# Mutating a minibinder against a HEPN domain-containing protein

The binder covers a mostly helical face of its target, a HEPN domain-containing protein from unclassified Chloroflexota. Small and hydrophobic side chains line the middle of this surface, with charged and polar ones around the rim.

The target sequence, which may be one domain of the protein: MISTAARDRVKLAIDQCEEQFHVFDEKSSEDSLDSYEAALNRGRAMAFQEAAHYVKSALHDIDVKSL

The starting design, an 89-residue minibinder: SATERAIEKIVLLAEWFKRNKIPRADHKSESPLVNAVYDAVVAGDLDAIRELAKKMTDDEIVELLAALLGTFIIHFNQQLRESRLGRNN

Computed backbone of the complex, before any changes:
């Protein structure tokens, strides 16, 4: 079973990570960036999305244990 | 088991930390076990992760997940700030 404090802490981290995903996803499509910088920002967005996915998946595994 | 699946996700994060060369952040938990597993993740010591993480409570696992994600966020934001300073200074 997960305490409220632990859940709030990981939820905040997930929300922050998903915000970073959106920031870099938007940056990757800005017309002022060259193709190299756009690809770097897309790579960062994908990295944030992947990291958030692993953490959410692990949290879900723990949650199903607790019903 | 669900706990074993969660531990394998921590292992995946450790491999991901290694691929992206993510350094330790200034992190400290009141739990020595959380700190030990955090150190193992940053070191890429997968056997240590599996050995120690199976001793963790659910709260400790969740705290570790938050710390790892926070470390990741700090690293990429620091890299972006340093790149901008190098270009704009």
């Amino acid at each position: 079973m997960i305490s409220t404090a632990a859940r709030d802490r990981v939820k905040l981290a997930i929300d922050q990570c998903e915000e970073q995903f959106h920031v870099f996803d938007e940056k990757s499509s800005e017309d002022s960036l060259d193709s190299y910088e756009a690809a770097l920002n897309r790579g960062r967005a994908m990295a944030f999305q992947e990291a958030a996915h692993y953490v959410k998946s692990a949290l879900h595994d723990i949650d199903v244990k607790s019903l | 088991s669900a706990t074993e699946r969660a531990i394998e996700k921590i292992v995946l994060l450790a491999e991901w930390f290694k691929r992206n060369k993510i350094p330790r952040a200034d992190h400290k938990s009141e739990s020595p076990l959380v700190n030990a597993v955090y150190d193992a993740v940053v070191a890429g010591d997968l056997d240590a992760i599996r050995e120690l993480a199976k001793k963790m409570t659910d709260d400790e696992i969740v705290e570790l997940l938050a710390a790892l994600l926070g470390t990741f966020i700090i690293h990429f934001n620091q890299q972006l700030r340093e790149s901008r300073l190098g270009r704009n200074n």

Binder helix 4 runs along target residues V10, A13, C17, F48 and V55, while helix 1 lies against target Y54, A58 and D61. All structures and binding effects here are computed, not measured in a laboratory. Each variant is made from, and compared with, the working design, the best one so far.

## V62Y and L80I

Together, the helix 4 mutations V62Y and L80I are predicted to be damaging. Binder V62 touches target I2, A6 and V10; tyrosine also reaches target R7, L59 and I62 and hydrogen-bonds to D63. Isoleucine keeps target F24 and adds R44. Extra contacts need not mean a better fit, though neither mutation can be blamed individually.

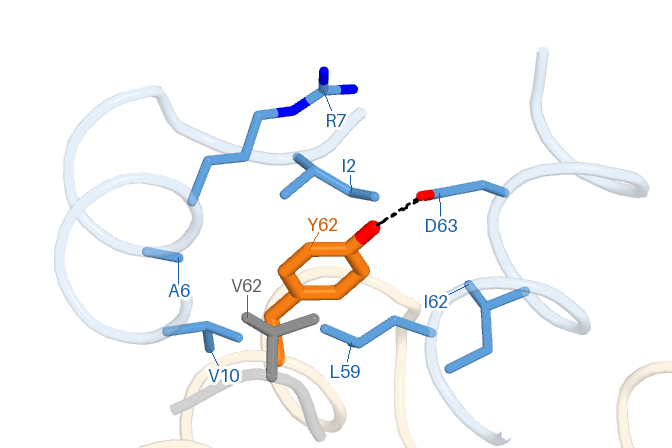
V62Y beside target I2, V10 and D63, with the old side chain in gray, the new one in orange and target residues in blue. Each close-up shows one of several predicted models, with close polar atoms joined by dashes; only those that persist from model to model count as bonds in the text.

## V62G

V62G leaves predicted binding essentially unchanged. Glycine only grazes target I2 and V10, but binder D58 and D59 pick up contacts with target I2 and A6, respectively, which may compensate. The starting design remains the working design.

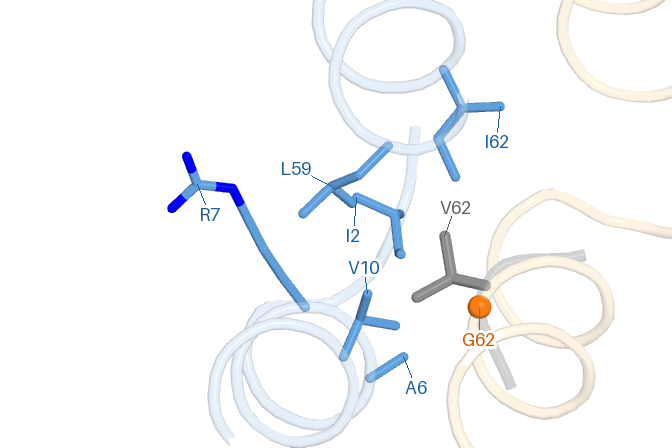
V62G near target I2, A6 and V10.

## I61V

The helix 4 variant I61V is predicted to bind more weakly. Valine still meets target I62, but it is one carbon smaller, and binder A6 loses contact with that same residue. Looser hydrophobic packing is a plausible cause.

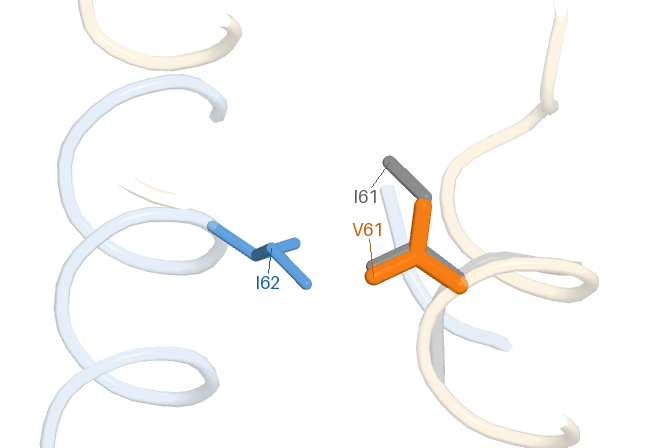
I61V next to target I62.

## V62G and L80E

Combining V62G with L80E is predicted to be advantageous. Like leucine, glutamate rests against target F24, but it also contacts target R44 and forms a salt bridge with K27. Since V62G alone is neutral, the gain points to L80E, probably because an acid suits this basic patch. Both mutations enter the working design.

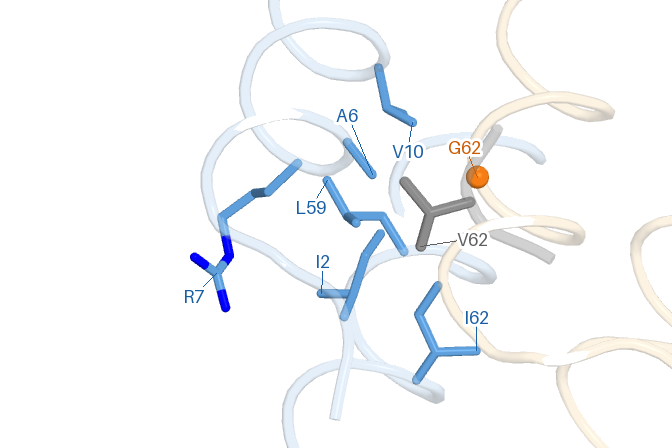
V62G with target I2, A6, V10 and L59.

## L13A and I73V

With L13A in helix 1 and I73V in helix 4, predicted binding is reduced. Alanine loses target A51 and scarcely reaches Y54. Valine keeps target C17 and F48 but gives up Q16 and Q20. Both cover less surface, so either could be responsible.

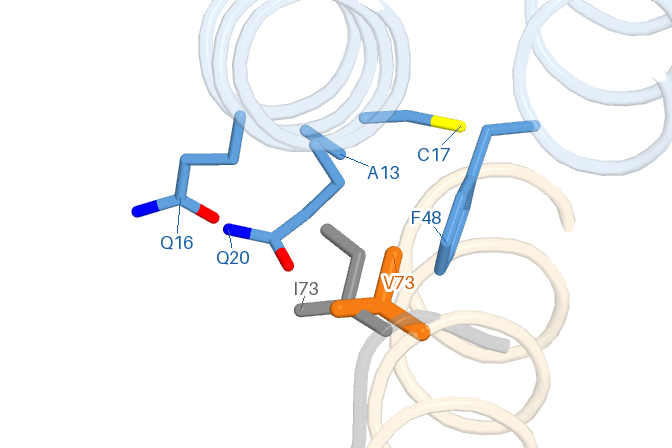
I73V among target Q16, C17, Q20 and F48.

## A2W and D58S

The pair A2W and D58S is predicted to be damaging. On helix 1, tryptophan contacts target I62 instead of K65. On helix 4, serine loses the aspartate's salt bridge to target K65 and its hydrogen bond to the M1 backbone. These polar losses may matter, but their effect cannot be separated from the tryptophan's.

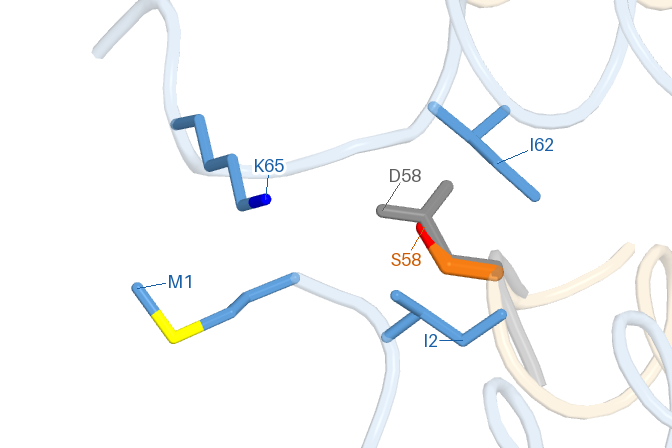
D58S with target M1, I2, I62 and K65.

## D58E and F76H

The variant carrying D58E and F76H is predicted to bind more weakly. The longer acid hydrogen-bonds to the backbone of target M1 and I2 but loses the K65 salt bridge. Farther along helix 4, phenylalanine touches target R44, A47 and F48, whereas the smaller, more polar histidine keeps only F48. Either change could carry the cost.

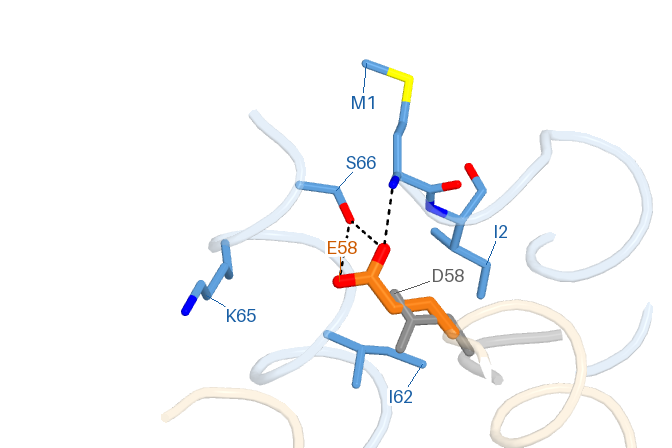
D58E near target M1, I2 and K65.

## N77Y and R87H

N77Y with R87H reduces predicted binding. The helix 4 tyrosine preserves a hydrogen bond to target Q20 but loses F24. In the binder's tail, histidine replaces a salt bridge to target E37 with a hydrogen bond. Binder Q79 also loses its bond to target R44, so several small losses may add up.

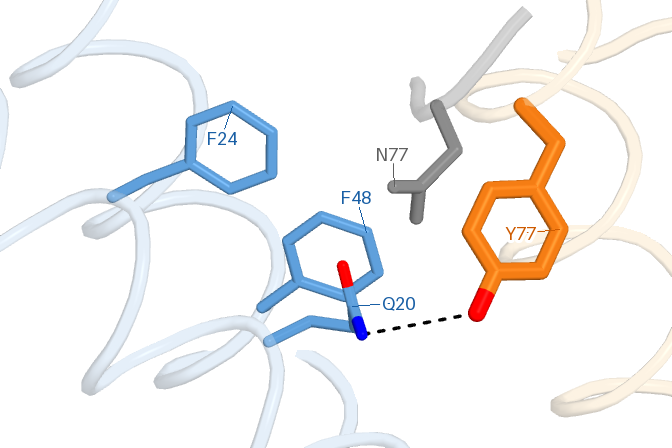
N77Y beside target Q20, F24 and F48.

## L69Y

L69Y is predicted to be severely damaging. From the middle of helix 4, leucine fits among target A13, I14, C17, A51 and V55. The variant cannot be placed reliably on the target, so its contacts are unknown. A bulky ring with a hydroxyl probably suits this nonpolar pocket poorly.

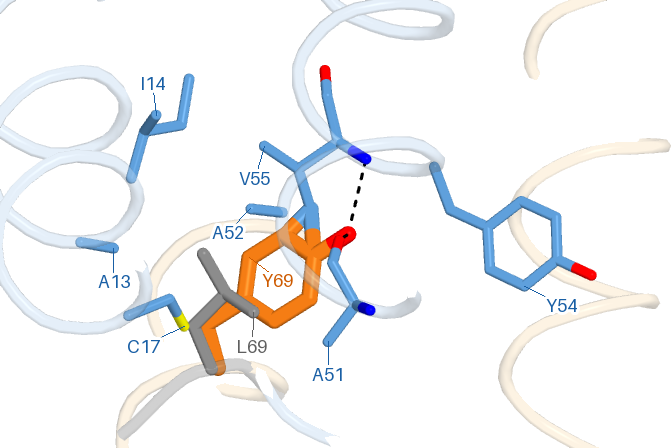
L69Y with target A13, I14, C17, A51 and V55.

## L69I and F76E

L69I and F76E together are predicted to be tolerated. Isoleucine retains target A13, C17 and V55, though not I14 or A51. Glutamate loses target A47, keeps F48 and forms a salt bridge with R44. Both mutations may be mild, or one may offset the other. Neither is carried forward.

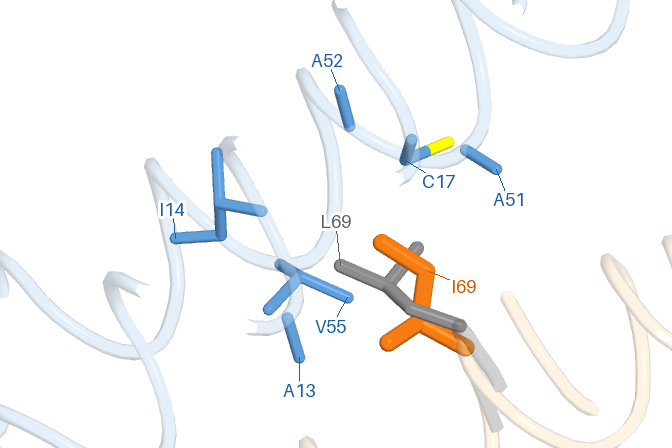
L69I among target A13, C17 and V55.

## E63K

Predicted binding is reduced by E63K in helix 4. Both side chains only brush target R9, so the contacts do not explain the result. Longer-range repulsion between lysine and that arginine is one possibility.

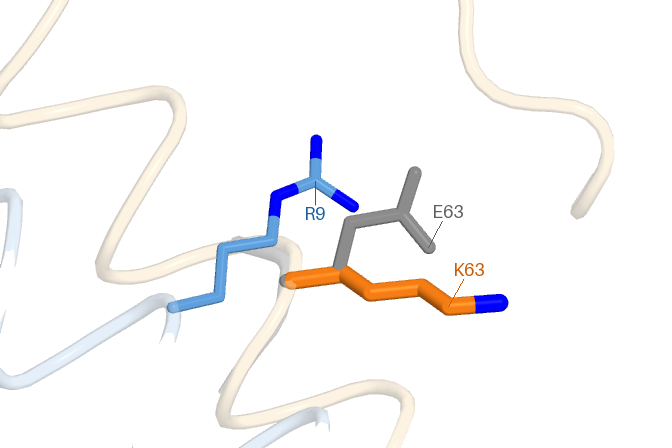
E63K near target R9.

## A2S and G62V

With A2S and G62V, predicted binding is about the same. Serine trades contact with target K65 for a hydrogen bond to the D61 backbone. Valine again nestles against target I2, A6 and V10, yet the pair brings no net gain, consistent with that packing being dispensable. The working design keeps A2 and G62.

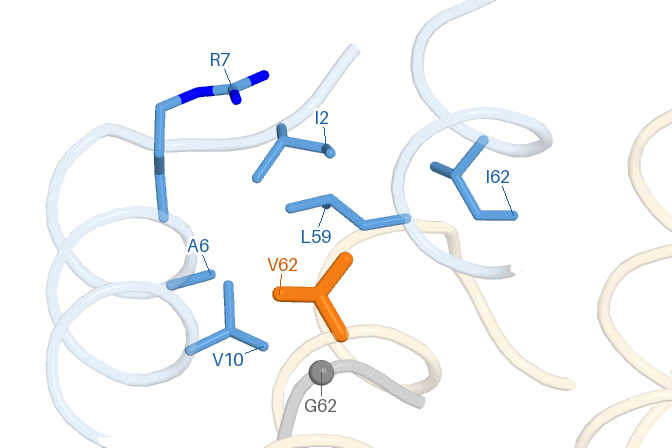
G62V beside target I2, A6 and V10.

## D59V and L69W

The variant with D59V and L69W is predicted to bind far more weakly. No dependable model of the complex emerges. Valine lacks the carboxylate with which binder D59 can hydrogen-bond to target S3, and tryptophan probably overfills the pocket around binder L69. That reading agrees with L69Y, although D59V may contribute.

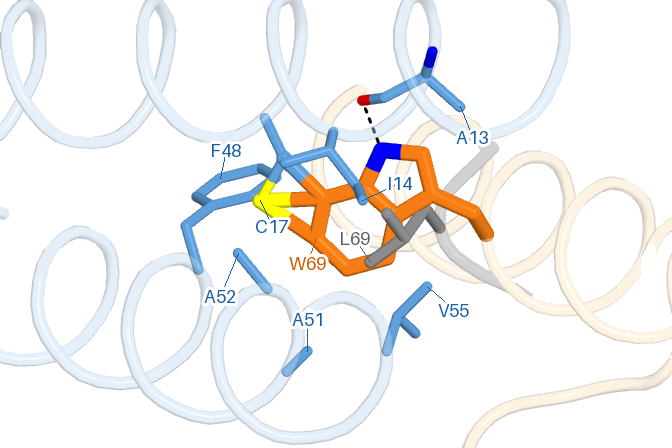
L69W with target A13, C17, F48, A51 and V55.

## Q79F

Q79F, in helix 4, is predicted to be damaging. The ring lies against target R44 but cannot accept the hydrogen bond that glutamine does, and binder N77 loses its bond to target Q20. A new salt bridge from binder E80 to target R44 apparently fails to compensate.

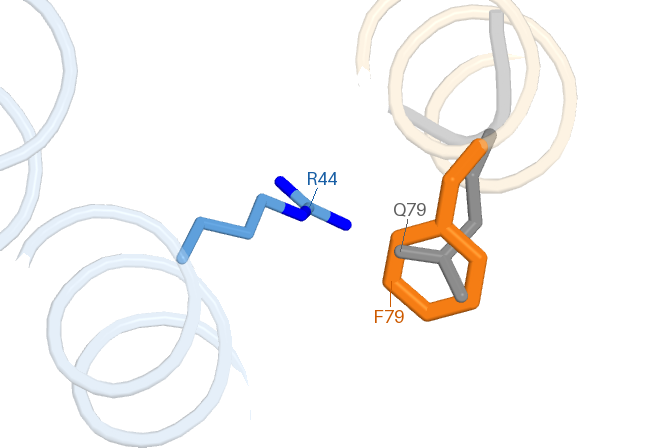
Q79F next to target R44.

## F72V

The F72V variant is predicted to bind much more tightly. Phenylalanine at this helix 4 position touches target A47 and A51; valine touches F48 and A51. Helix 1 contacts change too: binder W16 gains target A51 and Y54, and binder A6 gains a backbone hydrogen bond with target D61. Meanwhile, binder A2 and T3 release target K65, and binder L13 loses target A51. The smaller side chain may let both helices settle more comfortably. F72V joins the working design.

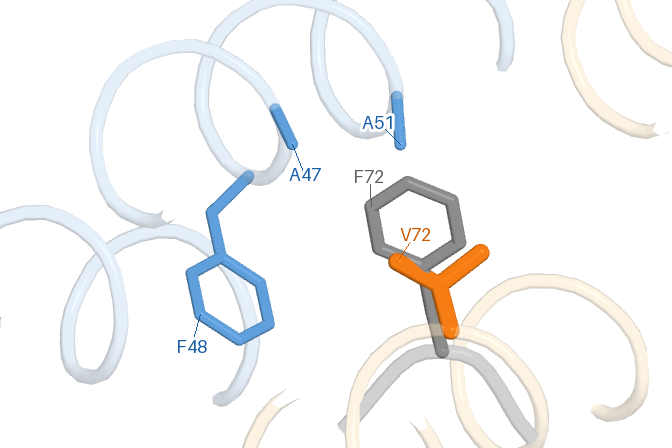
F72V among target A47, F48 and A51.

## R5S and S83L

R5S paired with S83L is predicted to be tolerated. On helix 1, serine replaces a salt bridge to target D61 with a hydrogen bond, which may suffice at the rim. Binder position 83 hardly reaches target L40 and R44 with either side chain. The working design stays as it is.

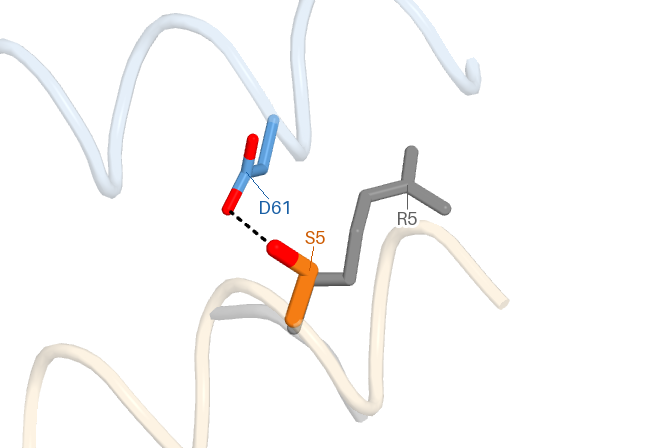
R5S beside target D61.

## The design with V62G, F72V and L80E

The best design overall carries V62G, F72V and L80E. It has a confidently modelled interface and is predicted to bind much more tightly than the start.

Its sequence: SATERAIEKIVLLAEWFKRNKIPRADHKSESPLVNAVYDAVVAGDLDAIRELAKKMTDDEIGELLAALLGTVIIHFNQQERESRLGRNN

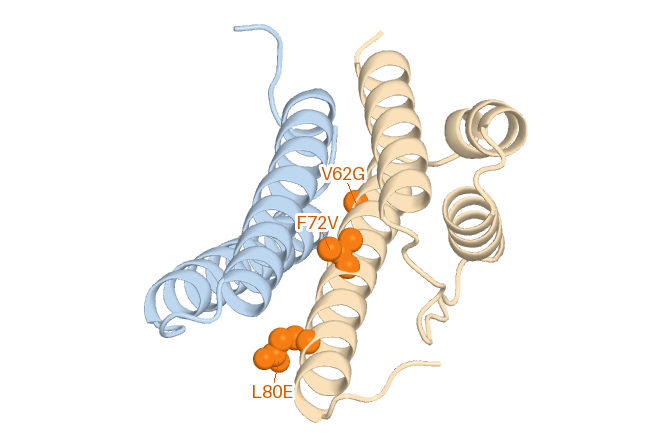
The whole final complex, with the target in pale blue, the binder in pale orange and the side chains that differ from the start as orange spheres.

## What this target wants from a binder

The predictions favor a hydrophobic center of moderate bulk on helix 4: leucine at binder position 69, valine over phenylalanine at 72, and isoleucine over valine at 61. Binder I73 and F76 extend this surface, while L13 and W16 cover target Y54, though their individual contributions are untested. Binder position 62 accepts glycine or valine.

At the rim, the predictions favor complementary polar groups: glutamate at binder position 80 facing target K27, glutamine at 79 bonding to target R44, and glutamate over lysine at 63. The case for keeping binder D58 and D59, near the target's N-terminus, rests only on paired mutations.

Above all, the predictions argue against large aromatic residues at binder position 69. They also discourage trading the hydrogen bond at 79 for a hydrophobic ring, or adding bulk simply to make more contacts.